User: The target is the DUF4440 domain-containing protein from Pinirhizobacter soli.

Target sequence: MSAPTRDAWLELRELEPIFHTAAYGPTRQDAECFVDENFWEVGGSGTAYSRDVVLQVVQERLAKGDPESIPLDDFQCREVGAGVFLVTYVLHQPDRPTRRSTLWRSTPEGWKMLYHQGTPINTQP

Starting minibinder: MRSVEEAIEVMRLFKRLFERYAYRGNPKQAKFYFRRLKKLVEEYPDNDEIRELFKEAEEFFRERFQ

Predicted complex (target, then binder):
């Protein structure tokens, strides 16, 4: 495991957070170009979601008018294999903050997300 | 928070990426980087280097995506 290049760090920071904003563009296909064909994720409840289900949710959120940005903190990025990067951060969603992790792969066609997991942060005493 | 120096760094990087993906025929990723360039120039409207880099990207976009 090693520190990412400055370029990779800047690129991945601009690509995050995934799917919670309209930053990728106005259409499902704009987001889809960054998504590996075997992508899947786990939500805060522990439920696994397939690639197609996630992209359907993205499409629905875009139709409702996603925000331009959502604040995030503690962004970290490490290369964990040749061309494979683990990104972690805290996302400040309107309901409550969540901890996020995303696995990214650098490819000749661009960045592809492989896996994402979100975990709600308990903010009650 | 992004300093002007970091914004210029991102602008230069994302212009290179935009041109690379546009050249390779990857229009969806190319358009992502172009949109980010446009956002940066809007955030730093008085910076000469950012404005000039965006003008160069606009000319490339017009030539490639006519």
């Amino acid at each position: 495991m090693s520190a990412p290049t400055r370029d990779a760090w800047l690129e991945l920071r601009e690509l995050e957070p995934i799917f919670h904003t309209a930053a990728y563009g106005p259409t499902r296909q704009d987001a889809e170009c960054f998504v590996d064909e075997n992508f899947w994720e786990v939500g805060g409840s522990g439920t696994a979601y397939s690639r197609d289900v996630v992209l359907q949710v993205v499409q629905e959120r875009l139709a409702k008018g996603d925000p331009e940005s959502i604040p995030l903190d503690d962004f970290q990025c490490r290369e964990v294999g040749a061309g494979v990067f683990l990104v972690t951060y805290v996302l400040h969603q309107p309901d409550r903050p969540t901890r996020r992790s995303t696995l990214w792969r650098s490819t000749p066609e661009g960045w592809k997300m492989l896996y994402h997991q979100g975990t709600p942060i308990n903010t009650q005493p | 928070m992004r300093s002007v120096e970091e914004a210029i760094e991102v602008m230069r990087l994302f212009k290179r990426l935009f041109e690379r993906y546009a050249y390779r025929g990857n229009p969806k990723q190319a358009k992502f980087y172009f949109r980010r360039l446009k956002k940066l120039v809007e955030e730093y409207p008085d910076n000469d280097e950012i404005r000039e880099l965006f003008k160069e990207a606009e000319e490339f976009f017009r030539e490639r995506f006519q």

Model: All structures and binding outcomes here are computed predictions, not measurements.

User: Characterise the effect of the binder swaps N26A and K28Y on binding.

Model: Favourable: predicted binding improves. Binder K28, on helix 2, forms a salt bridge with target D30 and touches C33, whereas Y28 lies against target Q29, D30 and C33. In the binder's loop, A26 gives up a hydrogen bond to the target's E109 backbone, while binder Y33 gains one to target E11. The broad ring may suit this patch, but neither swap is tested alone. Both carry forward.

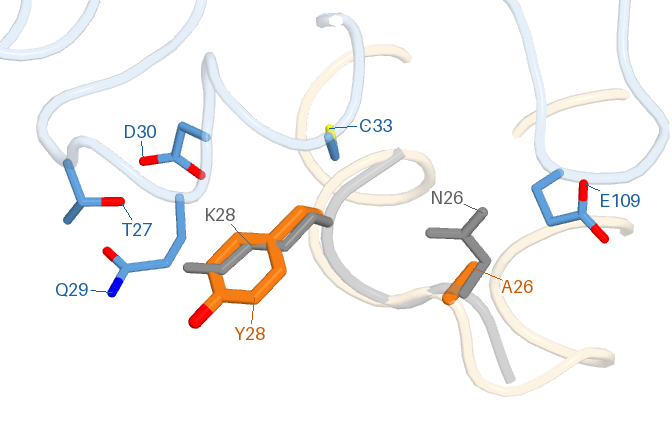
K28Y and N26A near target Q29, D30, C33 and E109, with old side chains gray, new ones orange and target residues blue. Each close-up shows one of several predicted models, with close polar atoms joined by dashes; the discussion ignores those that don't recur across predictions.

User: How would binding shift if the binder took on K39R?

Model: It is not predicted to shift much. Binder K39 only grazes target E68. Arginine makes fuller contact, but keeps the same charge and apparently adds little. K39 stays.

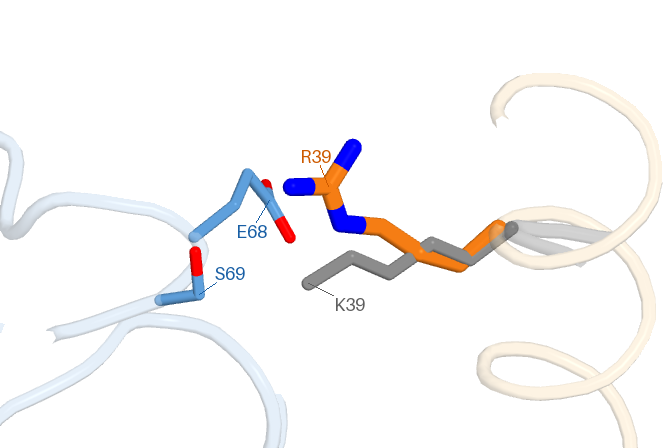
K39R beside target E68 and S69.

User: Do L13F and R16Y make the binder stick better?

Model: No, predicted binding is worse. On helix 1, binder position 13 shifts from target D7 and L10 to L10 and E11, and Y16 loses arginine's salt bridge to D7. Binder R20 and Y21 pick up target E11, but binder E6 loses target R6, L10 and R13. The losses may outweigh the gains, and neither swap is kept.

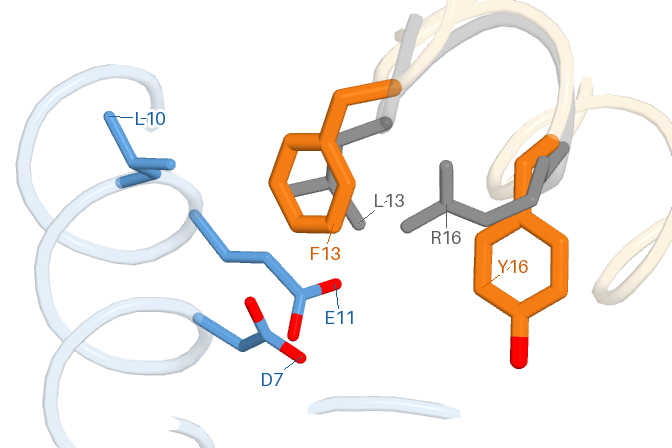
L13F and R16Y with target D7, L10 and E11.

User: Give a verdict on E6L with R35Q: tighter, looser, or the same?

Model: Much looser, by prediction. Leucine cannot keep binder E6's salt bridges to target R6 and R13, and Q35 loses arginine's contact with target G25. Binder R16 and Y33 also lose their polar links to target D7 and E11. This step cannot divide the blame, and both swaps are dropped.

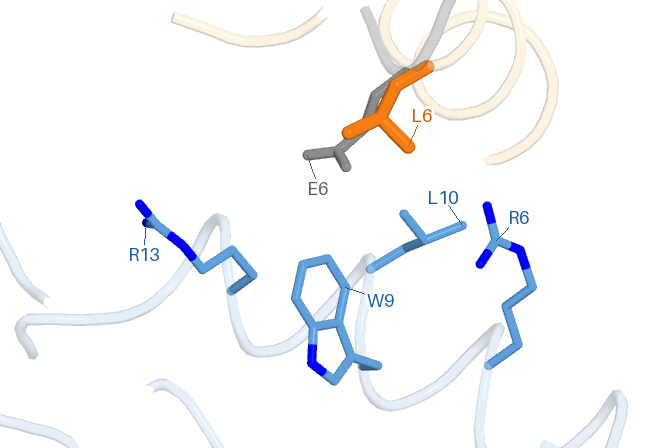
E6L with target R6, L10 and R13.

User: Do L13Y and Y33F improve complementarity at the interface?

Model: No, modelled binding worsens greatly. Binder Y13 keeps leucine's contacts with target D7 and L10 and adds a hydrogen bond to E11, while binder F33 lacks the hydroxyl that bonded to that glutamate. Binder E6 also loses its salt bridges, as in the step with F13, so a ring at 13 may unsettle helix 1. Neither swap stays.

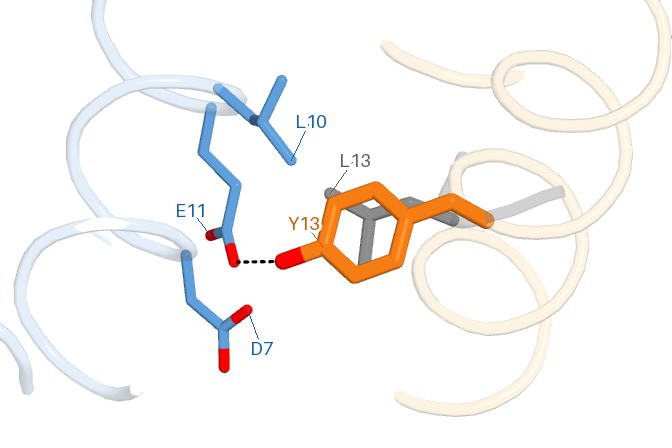
L13Y with target D7, L10 and E11.

User: Is F32L predicted to strengthen or weaken binding?

Model: It is predicted to weaken it sharply. Binder F32, on helix 2, nestles against target L15, Y24 and F34. The leucine variant has no reliably modelled binding position, so its contacts are unknown. The smaller side chain plausibly underfills this hydrophobic patch. F32 stays.

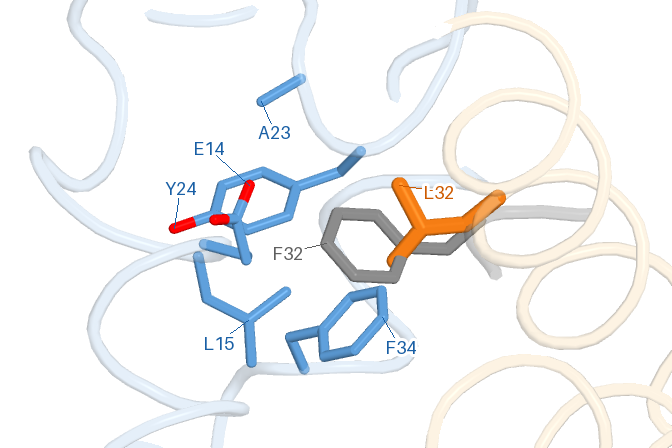
F32L among target L15, Y24 and F34.

User: Characterise the effect of L13N.

Model: Strongly unfavourable: predicted binding suffers. Binder N13 hydrogen-bonds to target E11 but gives up leucine's packing against D7 and L10. The binder's salt bridges from E6 to target R6 and from R16 to target D7 also go, as does its Y33 hydrogen bond. A short polar group seems a poor substitute for leucine's nonpolar fit, so L13 remains.

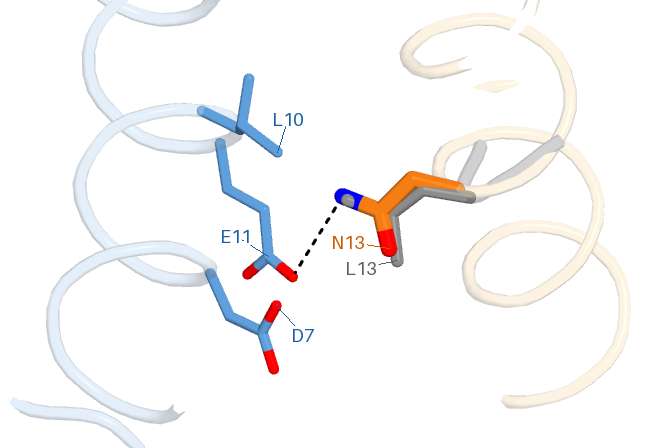
L13N with target D7, L10 and E11.

User: How would binding shift with E6L alone?

Model: Predicted binding hardly shifts. Binder L6 only brushes target R6 and L10, and the glutamate's salt bridges to target R6 and R13 vanish, so they appear dispensable. The earlier large loss therefore points to R35Q, alone or in combination with E6L. The best design so far keeps E6.

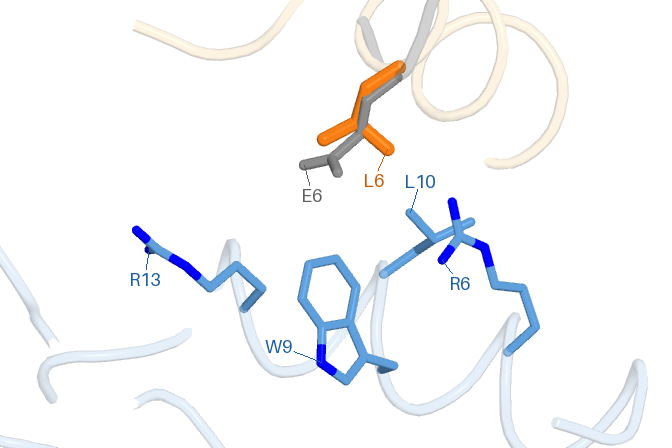
E6L beside target R6, W9, L10 and R13.

User: Does L17R make the binder stick better?

Model: Yes, it improves predicted binding. Binder L17, on helix 1, simply rests against target E11. Arginine preserves that contact and forms salt bridges with both target D7 and E11, while binder R16 lets go of D7. A long, positive side chain probably suits this acidic pair better than a hydrocarbon does. L17R carries forward.

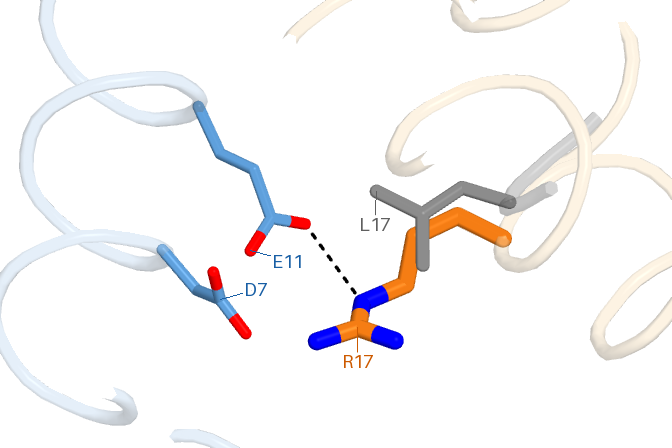
L17R with target D7 and E11.

User: Tighter, looser, or the same with R2A and F14L?

Model: Looser, in the prediction. Binder A2 escapes the like charge of target R13 but loses a salt bridge to target E14. Binder F14 spans target L10, E11 and E14, whereas leucine reaches only E14. Either loss could matter, and both swaps are set aside.

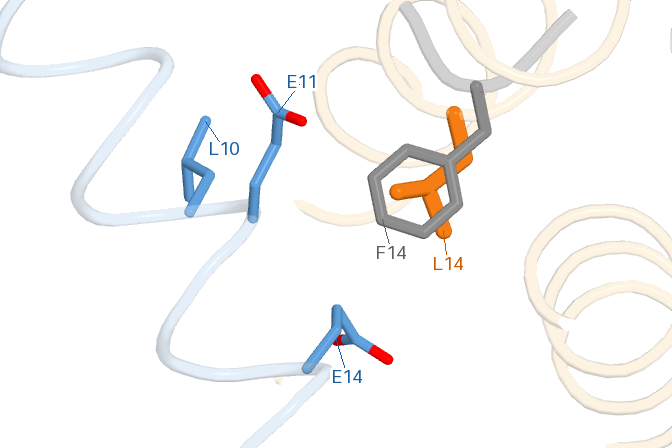
F14L with target L10, E11 and E14.

User: Does F14R improve complementarity?

Model: No, computed binding worsens greatly. Binder R14 makes a salt bridge with target E14 but abandons L10 and E11, and binder R2 and E6 lose their bridges to target E14 and R6. Even beside acidic residues, the ring's broad coverage seems worth more than a charge pair. F14 stays.

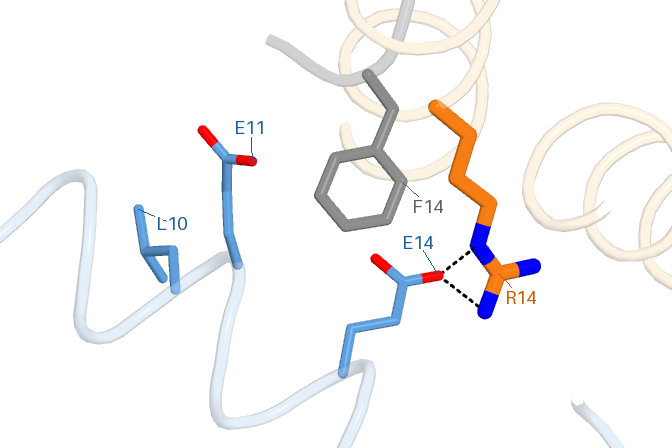
F14R beside target L10, E11 and E14.

User: Are V10M and Y28P predicted to strengthen or weaken binding?

Model: Neither; predicted binding stays about the same. Binder M10 keeps valine's contact with target L10 and adds E14. Binder P28 holds target D30 and C33 but no longer reaches the target's Q29. Gains and losses may cancel, and neither swap is adopted.

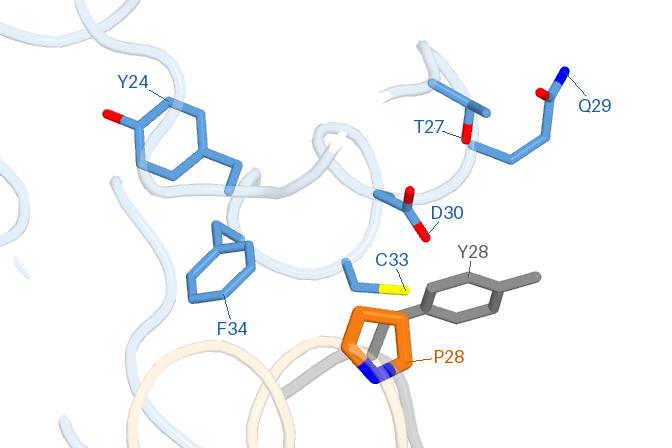
Y28P near target Q29, D30 and C33.

User: Characterise the effect of F18L with R24A.

Model: Favourable: modelled binding improves. Binder position 18 has no lasting target contact either way, and A24 only skims target P108, where arginine packed and hydrogen-bonded to the backbone. Binder Y21 now reaches P108 and binder A26 meets target E109, although binder Q29 loses its bond to the E109 backbone. These contacts do not clearly explain the gain. Both swaps join the best design so far.

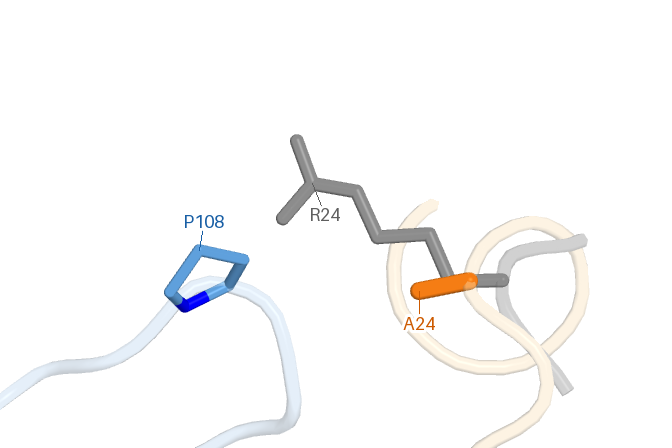
R24A beside target P108.

User: How would binding shift with Y21W and Y33A?

Model: It is expected to weaken. Binder Y21 lies along the target loop at P108, E109 and G110, while tryptophan moves to target G110 and W111. Binder A33 loses tyrosine's hydrogen bond and packing with target E11. Either change could be responsible, so both tyrosines stay.

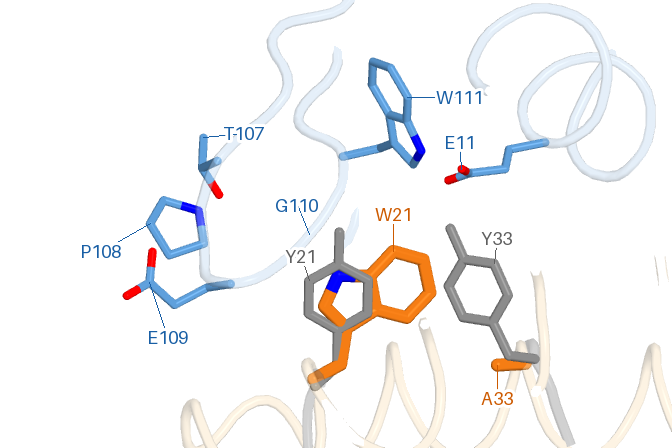
Y21W and Y33A with target E11, P108, E109, G110 and W111.

User: Do Q29T and K39D make the binder stick better?

Model: No, predicted binding stays roughly where it is. Binder Q29 hydrogen-bonds to the target backbone at C33 and W111; threonine bonds to the E109 backbone instead and still touches target F34, which may compensate. Binder D39 loses a faint contact with target E68. Binder R36 trades its salt bridges to target E14 and E68 for packing on E14 and a bond to the target's A23 backbone. Neither swap is kept.

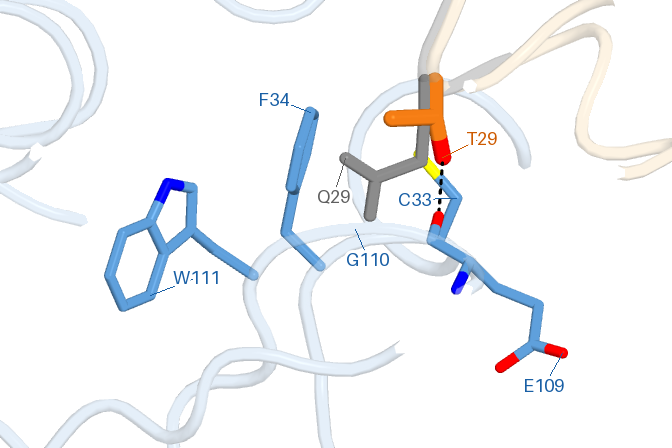
Q29T among target C33, F34, E109 and W111.

User: Give a verdict on Q29W: tighter, looser, or the same?

Model: Far looser, as predicted. Binder W29 contacts target L15, F34, G110 and W111 and bonds to the E109 backbone, but loses glutamine's backbone bonds to C33 and W111. Binder R35 also loses its salt bridge to target D30. Since the threonine variant tolerates losing the same backbone bonds, excess bulk is the likelier problem. The glutamine stays.

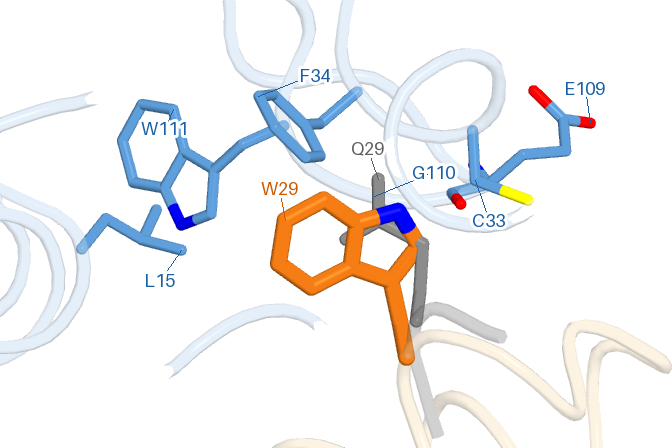
Q29W among target L15, F34, G110 and W111.

User: Which design is best overall, and what does this target want from a binder?

Model: The best carries L17R, F18L, R24A, N26A and K28Y. It is predicted to bind far better than the start, with a confidently modelled interface.

Final sequence: MRSVEEAIEVMRLFKRRLERYAYAGAPYQAKFYFRRLKKLVEEYPDNDEIRELFKEAEEFFRERFQ

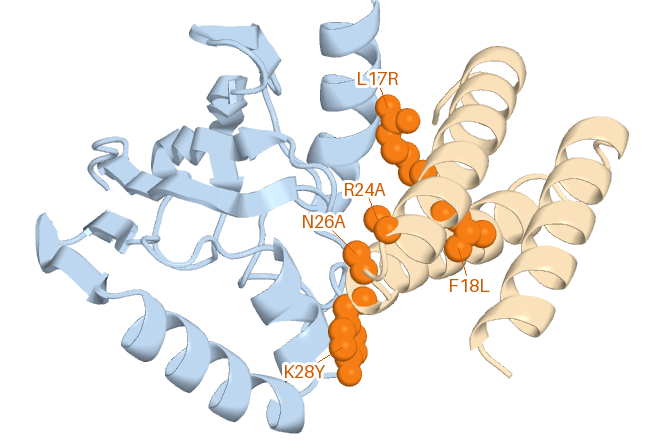
The final complex, with the target pale blue, the binder pale orange and side chains that differ from the start as orange spheres.

On binder helix 1, the predictions favour leucine at 13 and phenylalanine at 14 against target L10 and its neighbours. They also favour arginine at 17 facing target D7 and E11, the only gain traced to a single swap.

On binder helix 2, they favour phenylalanine at 32 against target L15, Y24 and F34, and a modestly sized polar residue at 29 that can bond to the target backbone. Binder Y21, Y33 and R35 look worth keeping, as do L18, the alanines at 24 and 26, and Y28, though that evidence comes from paired swaps. Binder positions 6 and 39 appear more forgiving.

The predictions disfavour shrinking binder F32, replacing the ring at 14, putting asparagine or probably an aromatic ring at 13, and placing tryptophan at 29. They favour adding charge where it preserves existing packing, as at 17, over trading packing for a salt bridge, as at 14.